The target is a DUF1828 domain-containing protein from the Terrabacteria group.

Target sequence: MLDLYEAVKNCKLGAFLRTFENRIIITTLIFFKNYDESVALYIEPTDEENTYIISDCHSVTDYWETMYINPDDFKEQISKIGISFEDRCFNSKIYATNEQDLHSSIWRFIEKLFLLANIELLK

Starting nanobody, numbered sequentially like the target: QVQLVESGGGLVQAGASLRLSCAASGSISNTRINFAGWYRQAPGKQRELVAAIIGRSGGKNYADSVKGRFTISRDRAKNMVYLQMNSLKPEDTAVYYCNFDYLESGDGEDSWGQGTQVTVSS

Predicted starting complex, target first:
Amino acid sequence: MLDLYEAVKNCKLGAFLRTFENRIIITTLIFFKNYDESVALYIEPTDEENTYIISDCHSVTDYWETMYINPDDFKEQISKIGISFEDRCFNSKIYATNEQDLHSSIWRFIEKLFLLANIELLK
Amino acid sequence: QVQLVESGGGLVQAGASLRLSCAASGSISNTRINFAGWYRQAPGKQRELVAAIIGRSGGKNYADSVKGRFTISRDRAKNMVYLQMNSLKPEDTAVYYCNFDYLESGDGEDSWGQGTQVTVSS
């Protein structure tokens, strides 16, 4: 079984990590263009073995509000990215049995957040 | 360097409310603070995070043991964080600490204050 805290720490997101019950809170050094706060993430295990939920902690939603972007105007584009949205958070379910697969999944999630931040350019 | 001062604790009866305050002072850059949290530590136990604000909009997270009873809030202009604690229970007895992430420090553990004692009698 993965040691989630150590695996996330080794992803080297240039961030602070904190545990919150079974959740790892990640304050990254990653920024959306023209925005003055970094992306925050959390990741937590699920009831299914080797399965995790990763969330952007309102990072995209905060950015969109600052840029006057309404997610309801982009439902089709958001759907094509393949990412869930609930309670102002984007999240994904990821499967990883080792550190390298976890890192790849985290970076793929971050790539999706950048697509979301640039949603007005996707047609 | 950051100095954290917690206040607002006390001895109260079960069912009461308290409002904790946390002031951050000193030479800090607040431009990129993405995390503010309240922790508590009961005797003989590890410090645990009980409430947190993540990001600008105040995405609020609570431990299951305090959800619905505690509310975290933040005044970014004054570098203040608050914890409204309602319906207090004896198991909430602990020293309460606040903590902030800010990019220049890189180390939240070095920024701990003395905390504020909350004691809830049955």
């Amino acid at each position: 079984m993965l040691d989630l805290y150590e695996a996330v720490k080794n992803c080297k997101l240039g961030a602070f990590l904190r545990t919150f019950e079974n959740r790892i809170i990640i304050t990254t050094l990653i920024f959306f263009k023209n925005y003055d706060e970094s992306v925050a993430l959390y990741i937590e295990p699920t009831d299914e073995e080797n399965t995790y939920i990763i969330s952007d902690c309102h990072s995209v939603t905060d950015y969109w509000e600052t840029m006057y972007i309404n997610p309801d105007d982009f439902k089709e584009q958001i759907s094509k990215i393949g990412i869930s949205f609930e309670d102002r958070c984007f999240n994904s379910k990821i499967y990883a049995t080792n550190e390298q697969d976890l890192h790849s999944s985290i970076w793929r999630f971050i790539e999706k957040l950048f697509l979301l931040a640039n949603i007005e350019l996707l047609k | 360097q950051v100095q954290l001062v917690e206040s607002g604790g006390g001895l109260v009866q079960a069912g009461a409310s308290l409002r904790l305050s946390c002031a951050a002072s000193g030479s800090i850059s607040n431009t990129r603070i993405n995390f503010a949290g309240w922790y508590r530590q009961a005797p003989g136990k590890q410090r645990e995070l009980v409430a947190a604000i993540i990001g600008r909009s105040g995405g609020k997270n609570y431990a299951d043991s305090v959800k619905g009873r505690f509310t975290i809030s933040r005044d970014r202009a004054k570098n203040m964080v608050y914890l409204q604690m309602n319906s207090l229970k004896p198991e909430d007895t602990a020293v309460y600490y606040c903590n902030f992430d800010y990019l220049e420090s890189g180390d939240g553990e070095d920024s701990w204050g003395q905390g504020t004692q909350v004691t809830v009698s049955s």

All structures and binding effects described here were predicted by computation, and none was measured.

The first mutant carried T31S in CDR1, where the threonine had no persistent contact with the target. Predicted binding was unchanged. The serine only grazed target D36 and E37, so removing a methyl group probably mattered little, and the starting design was kept.

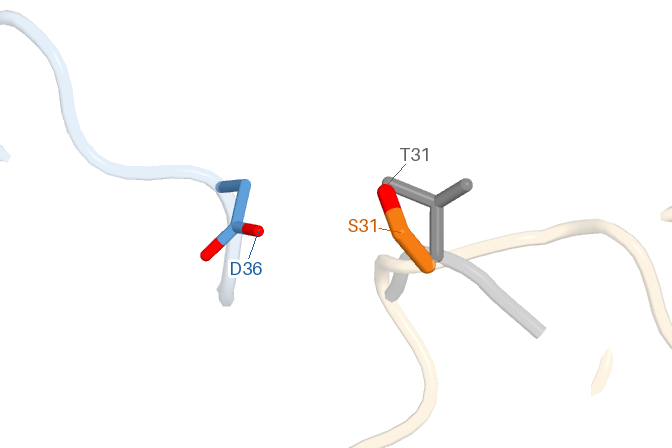
T31S near target D36, with the old side chain in gray, the new one in orange and the target in blue. The close-ups each come from a single predicted structure, whose polar contacts are dashed; a bond that most other predictions lack is treated as absent in the text.

S57R replaced a CDR2 serine that hydrogen-bonded to target H58 and D62. The calculation showed no preference between the two. The arginine lay against D62 and formed a salt bridge with target E65, a gain that may have just offset the lost hydrogen bonds. The serine stayed.

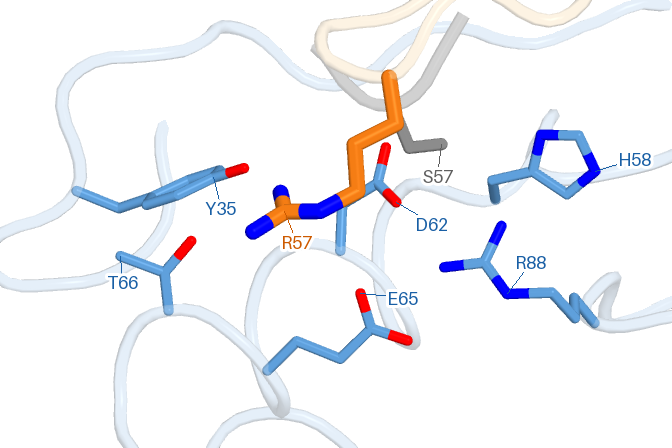
S57R with target H58, D62, E65 and R88.

The next mutant combined R32S and N34R in CDR1 with G108Y in CDR3. R32 had touched target F31 and D36, N34 had touched T27 and hydrogen-bonded to S38, and G108 had only brushed R18. This was a better predicted binder and became the best design so far, with all three mutations carried forward.

S32 made no lasting contact, but R34 formed a salt bridge with target E37 and hydrogen bonds to target S59 and the S38 backbone. Y108 covered target A15, F16 and T27 and also hydrogen-bonded to S38. A positive charge beside an acidic loop and a ring over nonpolar surface plausibly outweighed the losses, which included binder R76's salt bridge to E37. No single mutation could be given the credit.

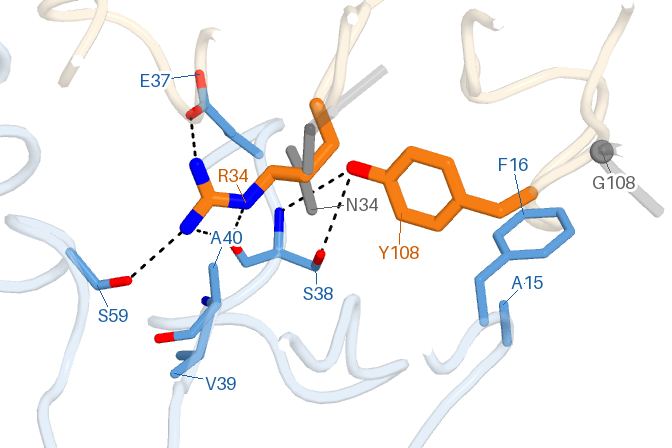
N34R and G108Y with target A15, F16, E37, S38 and S59.

D101A shortened a CDR3 aspartate that touched target F16, formed a salt bridge with R18 and hydrogen-bonded to T27. The mutation was expected to reduce affinity and was dropped. Alanine kept only the F16 contact, and binder R34 also lost its bonds to target E37 and S38. The carboxylate probably both complemented R18 and helped seat the neighboring CDR1.

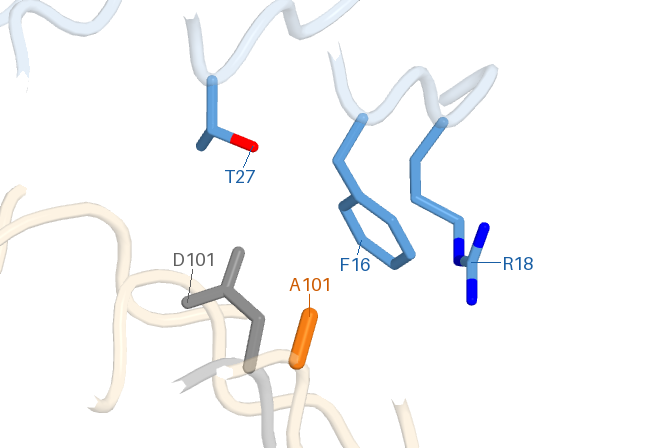
D101A with target F16, R18 and T27.

R34Y was then tested with G55F and R56Y in CDR2. R34 had bonded to target E37, S38 and S59, G55 had lain at the edge of contact with E37 and D62, and R56 had formed salt bridges with D36 and E37. The calculation strongly disfavored this mutant. It gave no reliable binding geometry, so new contacts could not be assigned. Removing both positive charges from an acidic patch was a plausible cause, as was crowding at position 55.

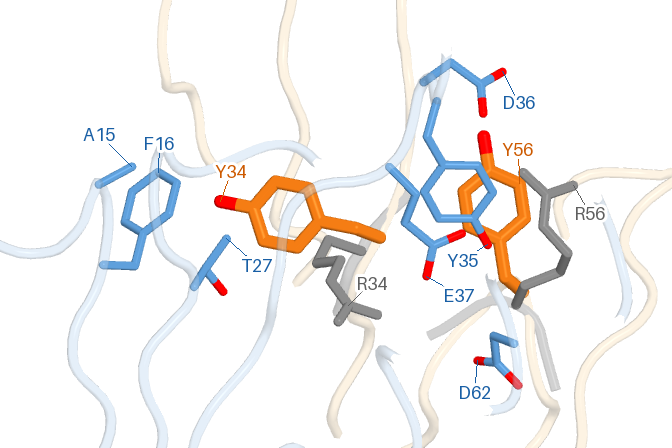
R34Y and R56Y, overlaid on the earlier design's pose, with target T27, D36, E37 and D62.

Another mutant joined G55F to L103A and D107N in CDR3. G55 had been just within reach of target E37 and D62, L103 had rested against F31, and D107 had skimmed L29. Predicted binding was greatly reduced, and the nanobody could not be placed with confidence. A phenyl ring may have fitted badly beside the target's carboxylates, although the CDR3 mutations could also have contributed.

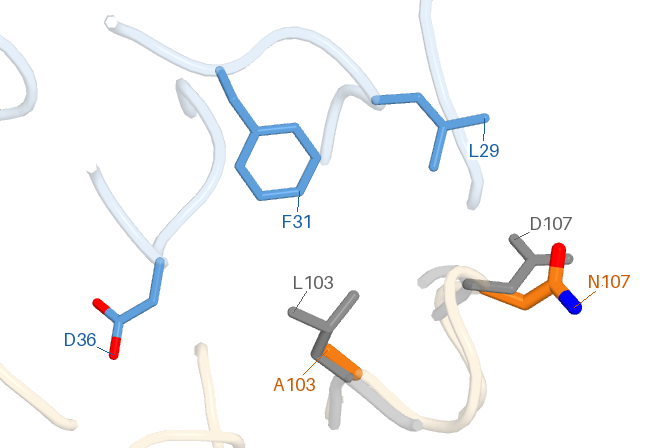
L103A and D107N, overlaid on the earlier design's pose, with target L29, F31 and D36.

G55I, Y108A and D110Y altered the same glycine, the tyrosine covering target A15, F16, T27 and S38, and a CDR3 aspartate touching F16. The result was a much poorer predicted binder, again with an uncertain binding mode. Alanine could not cover the surface that the tyrosine had, and a branched residue at 55 might have strained CDR2, but these effects were not separated.

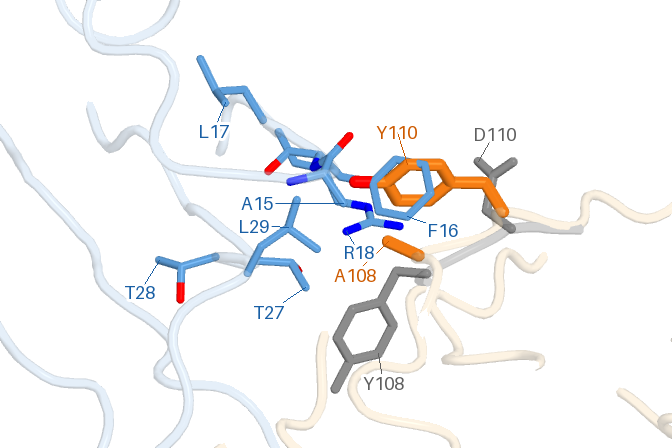
Y108A and D110Y, overlaid on the earlier design's pose, with target A15, F16, R18 and T27.

F35D in CDR1 was combined with S57G and D110Y. F35 had lain against target R18, S57 had hydrogen-bonded to H58 and D62, and D110 had touched F16. Predicted binding was reduced. D35 hydrogen-bonded to target T27 instead of contacting R18, G57 retained only a backbone bond to D62, and Y110 still touched just F16. Losing the phenyl ring and the serine hydroxyl probably cost more than the new polar contact returned.

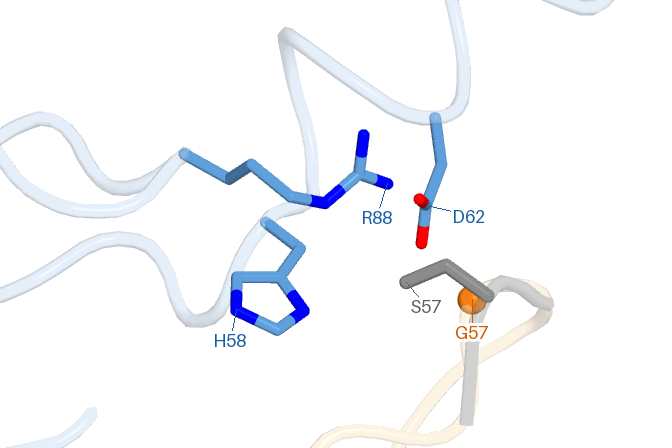
S57G with target H58, D62 and R88.

R34N, G55H and R56M came next, replacing the two arginines paired with target E37 and the glycine that lay near it. This combination was expected to reduce affinity sharply. N34 hydrogen-bonded to target S38, H55 bonded to E37, D62 and the S38 backbone, and M56 merely rested against E37. The histidine's new hydrogen bonds apparently could not make up for the arginines' salt bridges, and the design with R32S, N34R and G108Y remained the best so far.

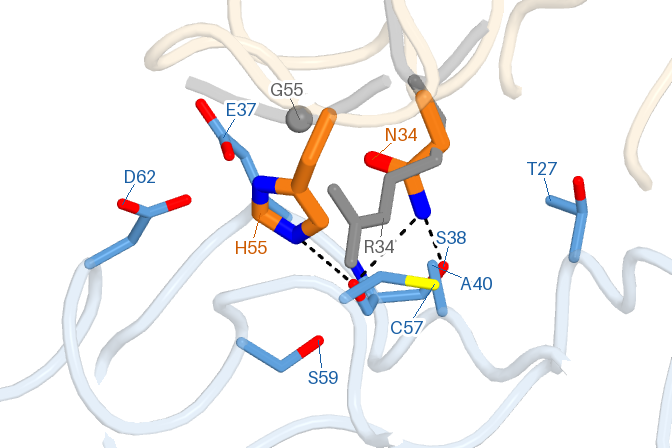
R34N and G55H with target T27, E37, S38, S59 and D62.

G59Y changed a CDR2 glycine that had only marginal contact with target H58. It was strongly favored by the calculation and was carried forward in the new best design so far. The tyrosine lay against target C57, H58 and C89. Nearby, binder A52 gained contact with target F20, and the backbone of binder Y62 hydrogen-bonded to R23. Because this mutation was made alone, the gain could be assigned to it. The ring most likely buried surface that glycine had left uncovered.

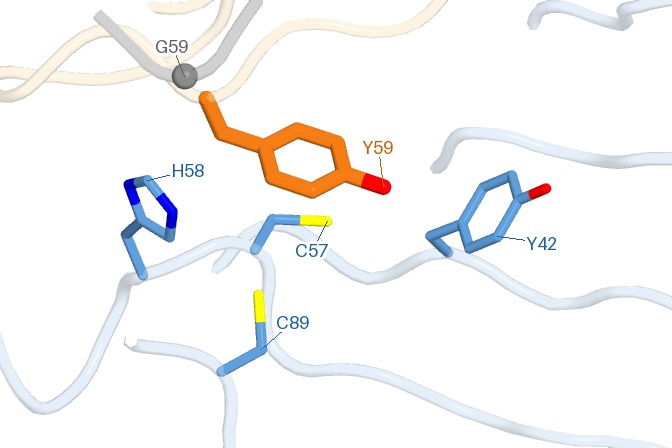
G59Y with target Y42, C57, H58 and C89.

On this new background, D101Y replaced the aspartate that contacted target F16 and bonded to R18 and T27. Predicted binding fell steeply. Tyrosine retained only the F16 contact, and binder R34 lost its bonds to target E37 and S59. Binder D110 picked up a salt bridge with R18 without rescuing the design. Together with the alanine result, this suggested that position 101 needed a compact acidic group.

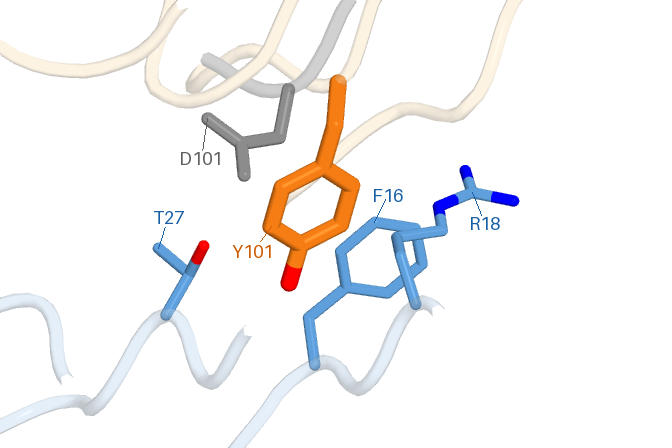
D101Y with target F16, R18 and T27.

T31S and S57R were then revisited together with D110E. In the best design so far, T31 touched target D36, S57 hydrogen-bonded to H58 and D62, and D110 touched F16. The mutant was a far poorer predicted binder. S31 lost its contact, R57 paired with target E65 but sat near the like charge of R88, and E110 formed a salt bridge with R18.

The contacts did not readily explain so large a drop. T31S and S57R had each been neutral in the starting design, so the cause could have been D110E, the combination or the changed background.

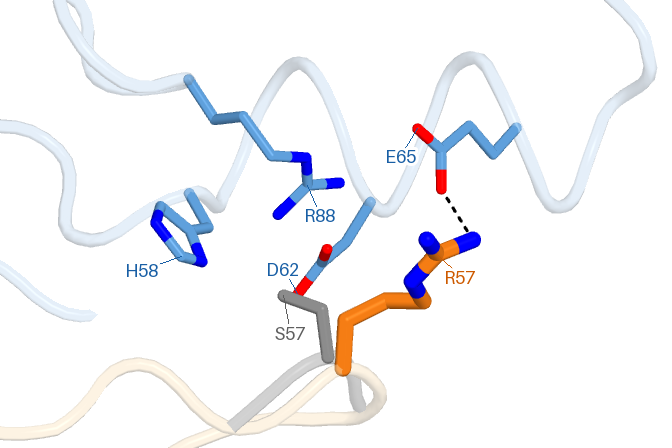
S57R with target H58, D62, E65 and R88.

S57Q, Y108F and D110W replaced the serine bonded to target H58 and D62, the tyrosine bonded to the S38 backbone, and the aspartate beside F16. The calculation weighed heavily against this mutant. Q57 hydrogen-bonded to target E65 instead, F108 kept A15 and F16 but lost T27 and S38, and W110 reached nothing beyond F16. Binder N99 also lost its hydrogen bond to target R18. The hydroxyls at 57 and 108 may have helped position their loops, though the tryptophan's bulk was another possible cause.

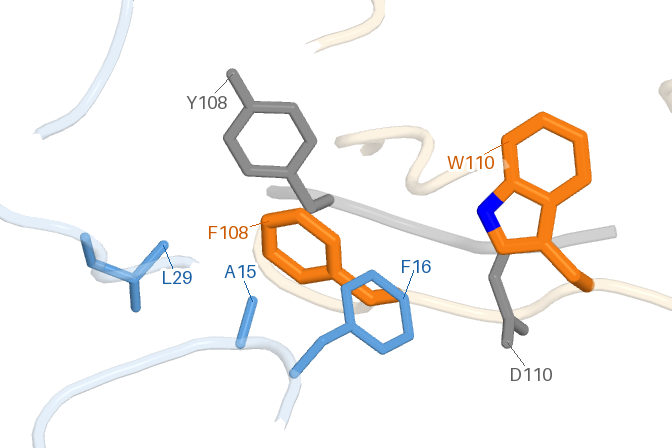
Y108F and D110W, with the earlier binder overlaid on the new pose, beside target A15, F16 and L29.

The following mutant carried S57G, Y59S and L103I. S57 had bonded to target H58 and D62, Y59 had covered C57, H58 and C89, and L103 had made only a glancing contact with F31. Predicted binding was much reduced. G57 kept its backbone bond to D62, the binder's new S59 touched only H58, and I103 grazed D36. The contacts with target F20 and R23 that had arrived with G59Y disappeared too. Loss of the tyrosine was probably a major factor, given its benefit when introduced alone.

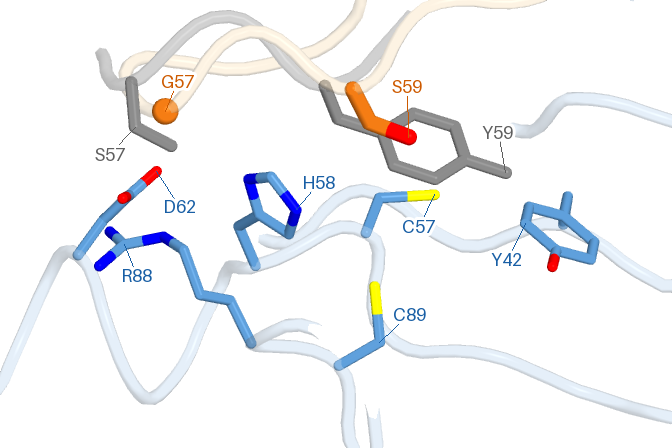
S57G and Y59S with target C57, H58, D62 and C89.

I33P in CDR1 was tested with G55R and D101L. I33 had scarcely reached target E37, G55 had brushed E37 and D62, and D101 had bonded to R18 and T27. A large reduction in affinity was expected. P33 made no stable contact, while R55 formed salt bridges with E37 and D62. However, L101 offered only nonpolar contact with F16 and T27, and binder R34 lost its bonds to target E37 and S38. The missing aspartate was a likely contributor, and R55 may have competed with R34 for the same site.

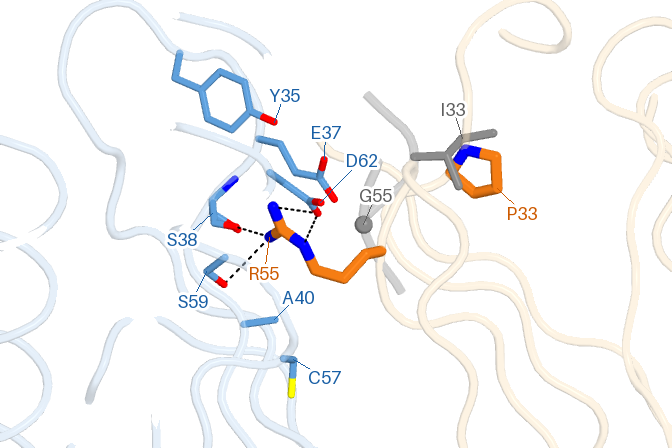
G55R and I33P with target E37, S38, S59 and D62.

F35Q, R56Y and L103N formed another mutant. F35 had rested on target R18 and I25, R56 had made a salt bridge with D36 and hydrogen bonds to Y35, E37, D62 and T66, and L103 had skimmed F31. It was a much poorer predicted binder, for which no dependable complex emerged. Tyrosine could not supply the arginine's charge, and glutamine was probably a poor partner for I25, but without a reliable structure these reasons remained tentative.

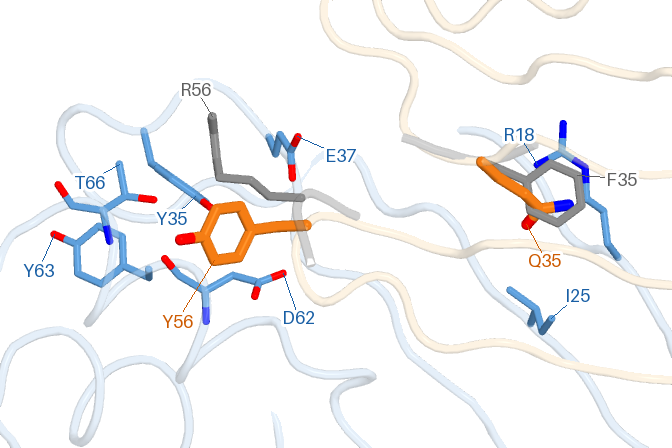
R56Y and F35Q, overlaid on the earlier design's pose, with target R18, I25, Y35, E37 and D62.

R34H alone replaced the arginine that touched target T27 and A40 and bonded to E37, S38 and S59. It was disfavored by the calculation. Histidine kept only the T27 contact, and binder F35 lost touch with target I25. Being shorter and mostly uncharged, histidine probably could neither span this site nor pair with E37.

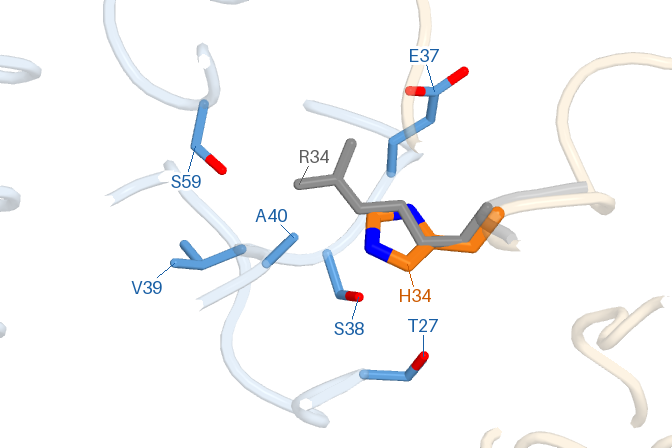
R34H with target T27, E37, S38, A40 and S59.

The best design overall carried R32S, N34R, G59Y and G108Y. It was a far better predicted binder than the starting nanobody, and its interface was modelled with confidence.

Final sequence: QVQLVESGGGLVQAGASLRLSCAASGSISNTSIRFAGWYRQAPGKQRELVAAIIGRSGYKNYADSVKGRFTISRDRAKNMVYLQMNSLKPEDTAVYYCNFDYLESGDYEDSWGQGTQVTVSS

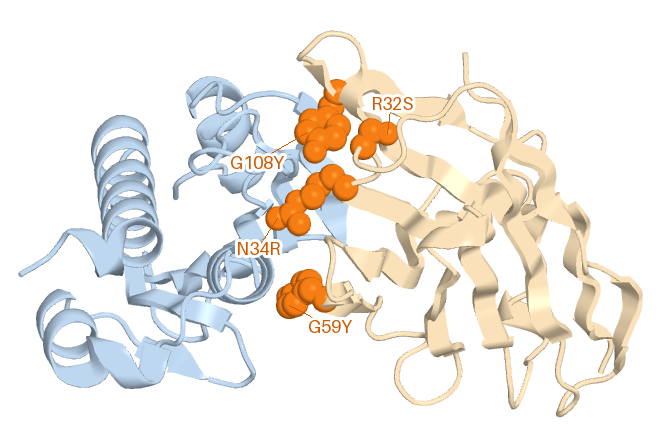
The final complex, with the target in pale blue, the binder in pale orange and the side chains that differ from the start as orange spheres.

Against this target, the predictions favored complementary charges flanked by aromatic rings. The best-supported choices, each tested by single mutations, were arginine at binder position 34 for target E37, S38 and S59, aspartate at 101 for target R18 and T27, and tyrosine at 59 over target C57, H58 and C89. Evidence from combined mutations also supported arginine at 56 facing the target's acidic D36, E37 and D62, tyrosine at 108 over A15 and F16 with its hydroxyl available to S38, and phenylalanine at 35 against R18 and I25. Serine at 57 suited target H58 and D62, although arginine was tolerated in the starting design.

The predictions argued against removing the charges at binder positions 34, 56 and 101 or shrinking the aromatic residues. Every mutant that enlarged G55 or replaced D110 also fared worse, though neither position was tested alone. New salt bridges or hydrogen bonds were not enough to improve predicted binding when established ones were lost, and the largest gain came from adding a ring where a glycine had left target surface uncovered.